Client: The target is an Arrestin-like N-terminal domain-containing protein: MITIELQDDVIEVGKQLSGKFFWEGNITPHEINLKVGWRTEGRGSVDTKTVYSNSFVGTTHSTFSCQIPPLGPVSYDGEIIRVIWEVIIATKFSRKLNSKEKGKKVKLFRVIPRGA

The starting nanobody is: QVQLQESGGGLVQAGGSLRLSCAASGNIYDTQIMGWYRQAPGKEREFVAAIVLSEYTKYADSVKGRFTISRDNAKNTVYLQMNSLKPEDTAVYYCASLLRGYWGQGTQVTVSS

Modelled complex:
């Protein structure tokens, strides 16, 4: 079980996204991969872009922080296109027991323009 | 706020090409998600293409493979390269900033047979 806790879930462009994660399971993962990025959704298509990536070896928890790009994009929920920001954490085990996969968690957050 | 100015429209023969430009001025953060729409006489305005920053692009099925949207961040200008034009592409083309709903005044594209 992966838990992701964000310090704030609404972040201005150029500011830090900060949080922590915890793995709770009987077997410790070999590696925990964390990615922060955005994806677009529209009618029939999805594309993704990673802005931060890190790997944690031999641990079940950590804090993380990354800068949201100053130029965005901002979160957007339009009819034609959506821009969705997410933190993705996936576990990797050193052997085949990953047939149950589990150990992927997605946490959504919002990116907003710089304040006035 | 954002002001949008389209240019590059005109009359062209079927099979020809045109490049539309949309110069954006004002708050740069309001221009992160830009699009092109078109409206033919007697029809509803329809989506043509969109771009997020200079990265992700999306196209209407009717223009895929013929039209290309792109962006010059230094000039804050969005382009629509239209190739293999058909009479059905005849319309007023509008540039839009999708975040705030800003629209240009439009540029006429006429494709003759």

Consultant: All structures and outcomes here are computed predictions, with no binding measurements behind them.

Client: Numbering sequentially along each chain, the first change is I33N. The binder's Ile33, in CDR1, rests against the target's Tyr76. Is binding predicted to stay unchanged?

Consultant: No, predicted binding goes down, so the starting design remains the incumbent. The variant has no reliable bound arrangement to inspect. A polar amide is probably a poor substitute for hydrocarbon against that aromatic ring.

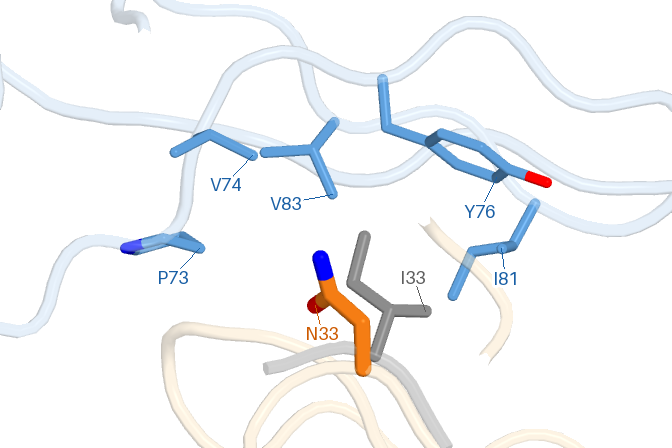
I33N laid onto the earlier design's pose, with the old side chain gray, the new one orange, and target residues including Tyr76 and Val83 blue. Dashes in these pictures mark polar contacts in a single prediction; the text counts only contacts that most of the models share.

Client: In CDR2, Lys58 touches the target's Gly42 and Ile80 and hydrogen-bonds to its Arg43 backbone. Could K58F weaken the modelled interaction?

Consultant: Unlikely; it should stay similar, and lysine is kept. Phe58 lies against the target's Thr40, Ser45 and Ile81, and binder Phe47 reaches target Arg43. However, binder Tyr56 loses its hold on target Thr40 and Ile81, and binder Glu55 loses its salt bridge. The gains and losses may cancel.

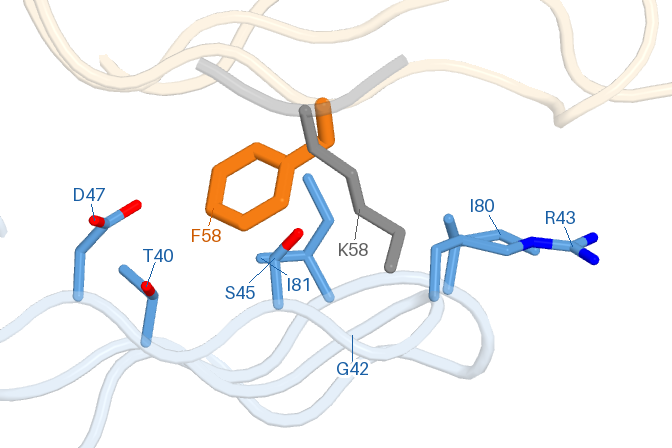
K58F with target residues Thr40, Gly42, Arg43, Ser45, Ile80 and Ile81.

Client: Leu53 in CDR2 sits against the target's Pro73. Is the L53W variant expected to bind less or more avidly than the incumbent?

Consultant: About equally avidly, by prediction, so leucine stays. Tryptophan keeps that contact, touches the target's Leu71 and hydrogen-bonds to its backbone. Binder Tyr29 also reaches Leu71, while binder Val52 parts from target Val83. There seems to be room for a large ring, but little net reward.

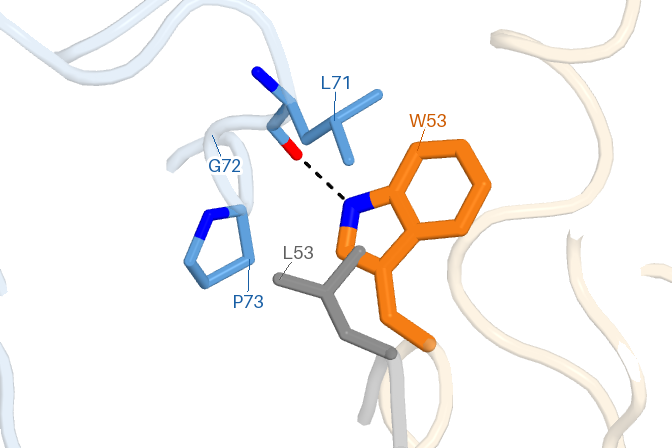
L53W beside target residues Leu71, Gly72 and Pro73.

Client: Its CDR2 neighbour Val52 nestles among the target's Trp38, Pro73 and Val83. Does V52A hurt predicted binding?

Consultant: Yes, it is expected to hurt, and valine is retained. The variant cannot be placed on the target with confidence. Alanine is presumably too short to fill the hydrophobic space that valine's methyl groups occupy.

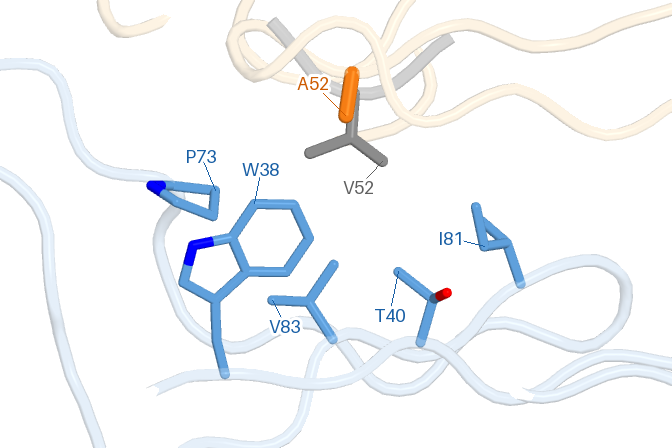
V52A laid onto the earlier design's pose, with target residues Trp38, Pro73 and Val83.

Client: Tyr29 in CDR1 only grazes the target's Val13, Pro70 and Arg114. Does Y29W leave computed binding unchanged?

Consultant: No, computed binding drops, so tyrosine stays. No dependable complex emerges, and such light contacts hardly explain the loss. The bulkier ring may fit poorly, or the hydroxyl may matter.

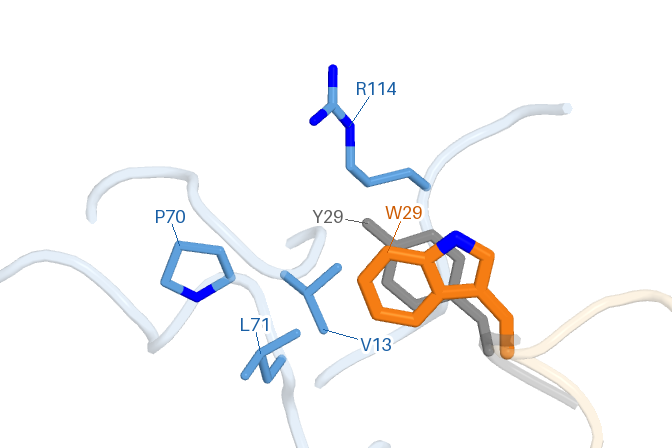
Y29W with target residues Val13, Pro70, Leu71 and Arg114.

Client: Glu55 in CDR2 leans on the target's Trp38 and forms a salt bridge with its Lys49. Could E55V weaken the predicted interaction?

Consultant: Unlikely; it should remain much the same, and the incumbent stands. Valine touches both residues without the charge pairing, and binder Tyr29 picks up target Leu71. The salt bridge appears dispensable, perhaps because nonpolar contact makes up for it.

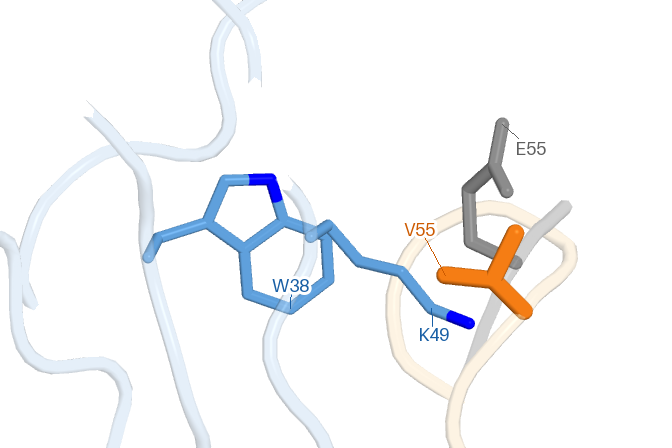
E55V beside target residues Trp38 and Lys49.

Client: In CDR3, Leu99 contacts the target's Val74 and Tyr76. Would you expect the L99W variant to bind less or more avidly than the incumbent?

Consultant: About equally avidly in the model, so the change is not adopted. Tryptophan keeps both contacts and extends to the target's Pro113. Binder Tyr29 also meets that proline, and binder Glu55 settles against target Lys49. Why the extra contact brings no benefit is unclear.

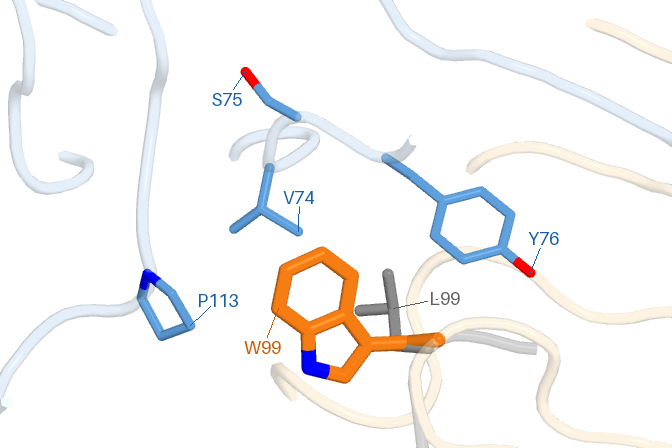
L99W with target residues Val74, Tyr76 and Pro113.

Client: This round replaces the same leucine, beside target Val74 and Tyr76, with tyrosine. Does L99Y hurt modelled binding?

Consultant: No, it is predicted to help, and this variant becomes the incumbent. Tyr99 touches the target's Val74, Tyr76 and Pro113, while binder Tyr29 gains contact with Pro113 and a hydrogen bond to the target's Pro70 backbone. Tryptophan reaches the same residues, so reach alone is not the explanation. The smaller, hydroxyl-bearing ring may let the neighbouring loops sit more comfortably.

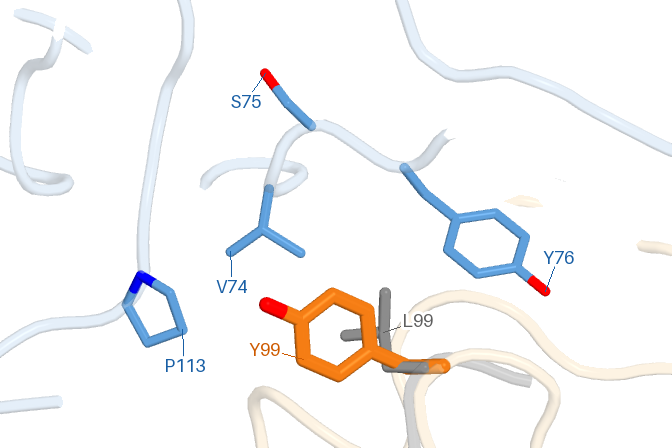
L99Y with target residues Val74, Tyr76 and Pro113.

Client: Back to the binder's Leu53, against target Pro73. Does L53T leave predicted binding unchanged?

Consultant: No, predicted binding falls, and leucine is kept. Threonine still touches the proline, but binder Tyr29 loses its hydrogen bond to target Pro70. Since tryptophan is tolerated here, the position probably prefers more nonpolar surface than threonine offers.

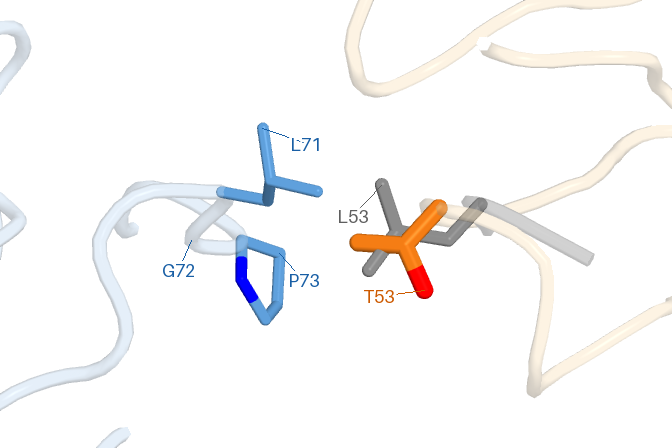
L53T beside target residues Leu71, Gly72 and Pro73.

Client: Leu98 in CDR3 lies against the target's Tyr76 and hydrogen-bonds to it through its own backbone. Could L98F weaken the computed interaction?

Consultant: Unlikely; it should be comparable, so leucine remains. Phenylalanine preserves both interactions and adds contact with the target's Ile80 and Ile81. A backbone hydrogen bond needs no particular side chain, which may explain the tolerance.

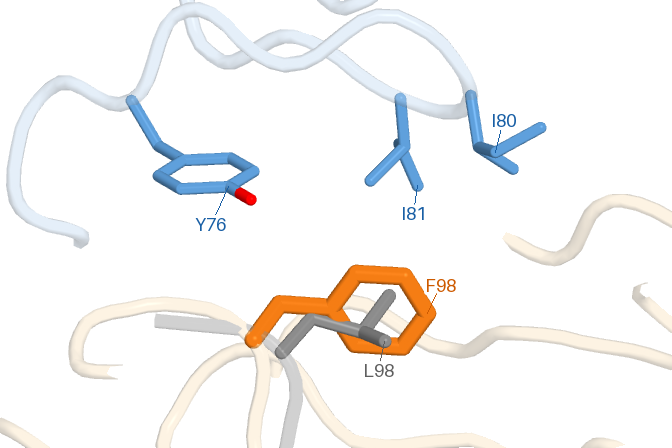
L98F with target residues Tyr76, Ile80 and Ile81.

Client: Tyr56 in CDR2 now covers the target's Thr40 and Ile81. Can you tell me whether the Y56R variant is predicted to bind less or more avidly than the incumbent?

Consultant: Far less avidly, by prediction, so tyrosine stays. The model finds no convincing way to seat the variant. A flexible, charged side chain likely cannot replace a broad ring on this largely nonpolar patch, and burying its charge would be costly.

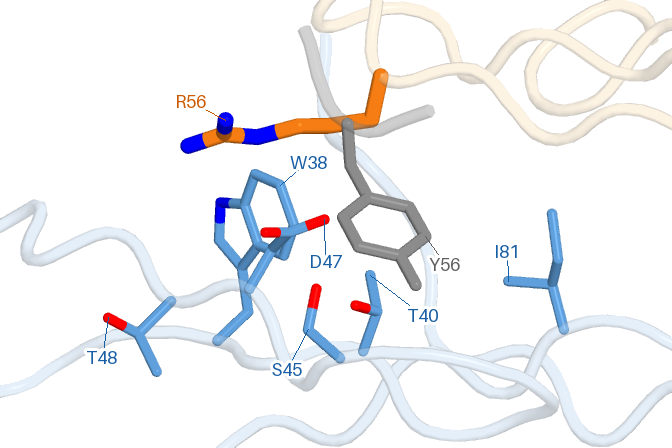
Y56R among target residues Trp38, Thr40, Asp47 and Ile81.

Client: In the incumbent, binder Ile33 touches both Tyr76 and Val83 of the target. Does I33W hurt predicted binding?

Consultant: Yes, it is expected to hurt badly, and isoleucine is retained. How this variant would sit is uncertain, but tryptophan probably overfills the space. Together with the asparagine result, that suggests a need for both hydrophobic character and moderate size.

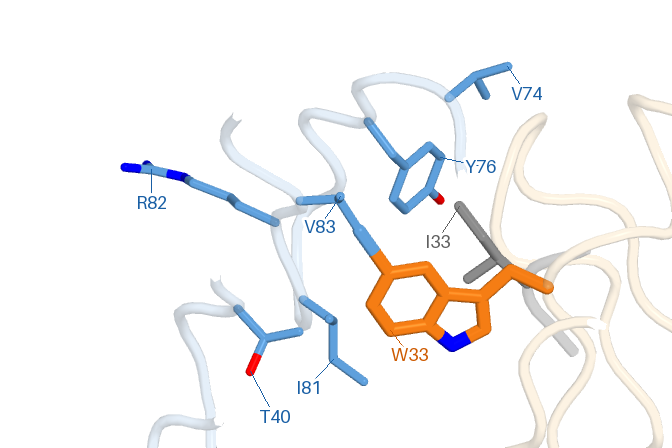
I33W among target residues Val74, Tyr76, Ile81 and Val83.

Client: Gln32 in CDR1 hydrogen-bonds to the target's backbone at Leu71 and Val74 and touches its Pro73. Does Q32S leave modelled binding unchanged?

Consultant: No, modelled binding rises sharply, and this becomes the incumbent, with L99Y carried along. Serine keeps the same hydrogen bonds and proline contact. Binder Leu53 gains target Leu71, while binder Tyr29 loses its bond to target Pro70 and binder Tyr99 leaves target Tyr76. Those contacts alone do not explain so large a gain. A short side chain may make the same bonds with less crowding and less flexibility to give up.

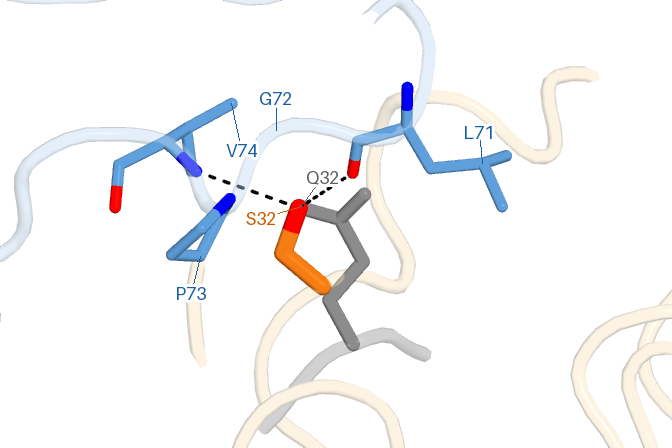
Q32S beside target residues Leu71, Pro73 and Val74.

Client: Now take the binder's new Ser32, with its bonds to the target's backbone and its contact with target Pro73. Could S32I weaken the predicted interaction?

Consultant: Yes, it likely weakens it greatly, so serine stays. Isoleucine still touches the proline, but the hydrogen bonds disappear. Binder Ile33 also loses target Val83, although binder Tyr99 regains target Tyr76. Unlike serine or glutamine, isoleucine has no polar side-chain group, so it probably covers the target's backbone without satisfying it.

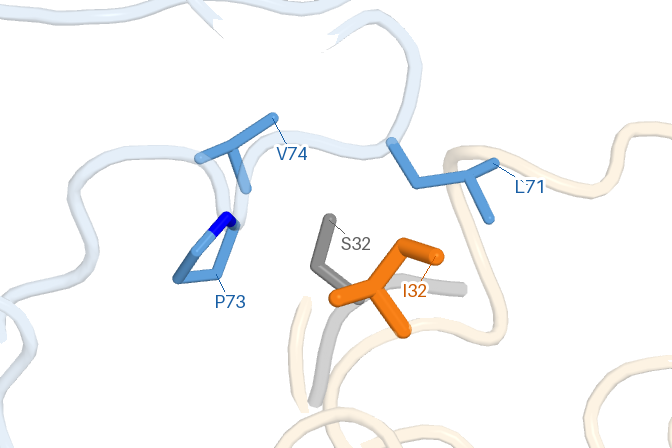
S32I beside target residues Leu71, Pro73 and Val74.

Client: The binder's Tyr29 now rests on the target's Pro113 and Arg114 and hydrogen-bonds to that arginine. Is the Y29L variant expected to bind less or more avidly than the incumbent?

Consultant: Less avidly, the prediction says, and tyrosine is kept. Leucine loses the hydrogen bond and merely brushes the target's Val13, Pro70, Val74, Pro113 and Arg114. With tryptophan also disfavored, tyrosine's combination of ring size and hydroxyl seems to suit this spot.

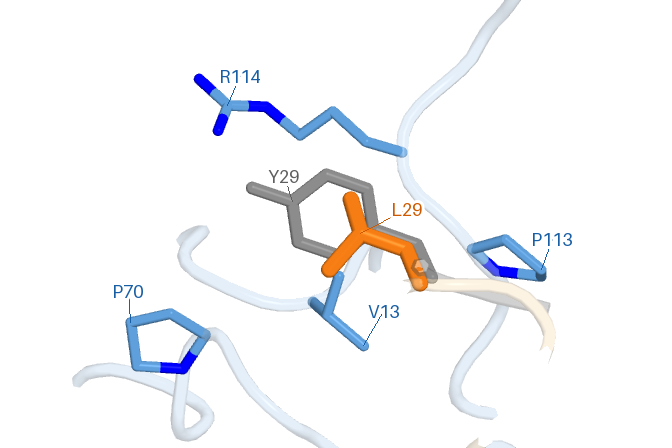
Y29L with target residues Val13, Pro70, Pro113 and Arg114.

Client: The binder's Leu98 still contacts target Tyr76 and bonds to it through the binder's backbone. Does L98M hurt computed binding?

Consultant: No, computed binding is essentially unchanged, and the incumbent stands. Methionine maintains both interactions, and the binder's framework Tyr37 meets target Ile80. As with phenylalanine, another sizeable hydrophobic side chain seems to serve equally well.

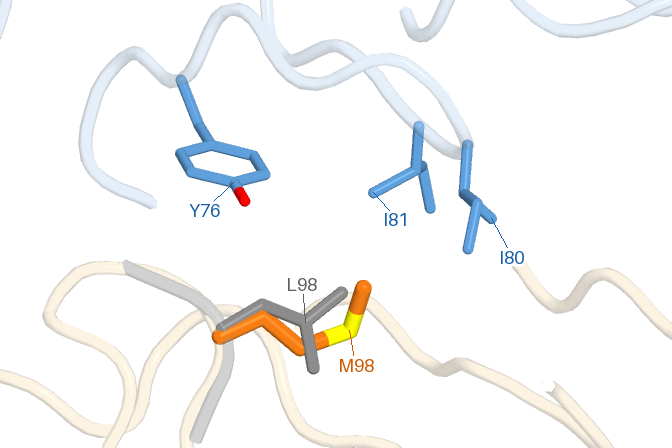
L98M with target residues Tyr76, Ile80 and Ile81.

Client: Which design comes out best overall?

Consultant: The one carrying Q32S and L99Y. It is predicted to bind far better than the starting nanobody, with moderate confidence in the modelled interface. Its sequence is: QVQLQESGGGLVQAGGSLRLSCAASGNIYDTSIMGWYRQAPGKEREFVAAIVLSEYTKYADSVKGRFTISRDNAKNTVYLQMNSLKPEDTAVYYCASLYRGYWGQGTQVTVSS

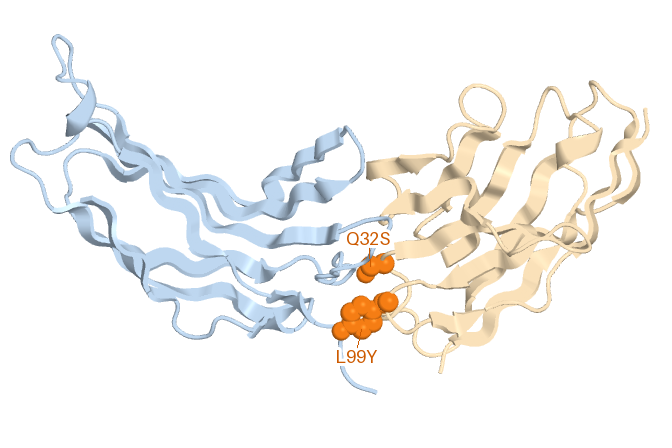
The whole final complex, with the target pale blue, the binder pale orange, and the Q32S and L99Y side chains as orange spheres.

Client: What does this target want from a binder?

Consultant: The predictions favor a close fit along the target's loop from Leu71 to Tyr76. Binder position 32 does best with a small polar side chain, serine, bonding to that loop's backbone. Nearby, the binder's compact hydrophobic Ile33 and Val52 together cover the target's Trp38, Pro73, Tyr76, Ile81 and Val83. Tyrosine is favored at binder position 56 against target Thr40 and Ile81, at 99 against target Val74 and Pro113, and at 29 against target Pro113 and Arg114.

Other binder positions look more forgiving. Position 53 accepts leucine or tryptophan, 98 accepts leucine, phenylalanine or methionine, and the charge at 55 or 58 can be traded for nonpolar contact with little predicted effect.

The predictions argue against isoleucine at 32, a polar or oversized residue at 33, shrinking 52, a small polar residue at 53, arginine at 56, and leucine or tryptophan at 29. They favor matching each side chain's size and polarity to its site over simply touching more of the target.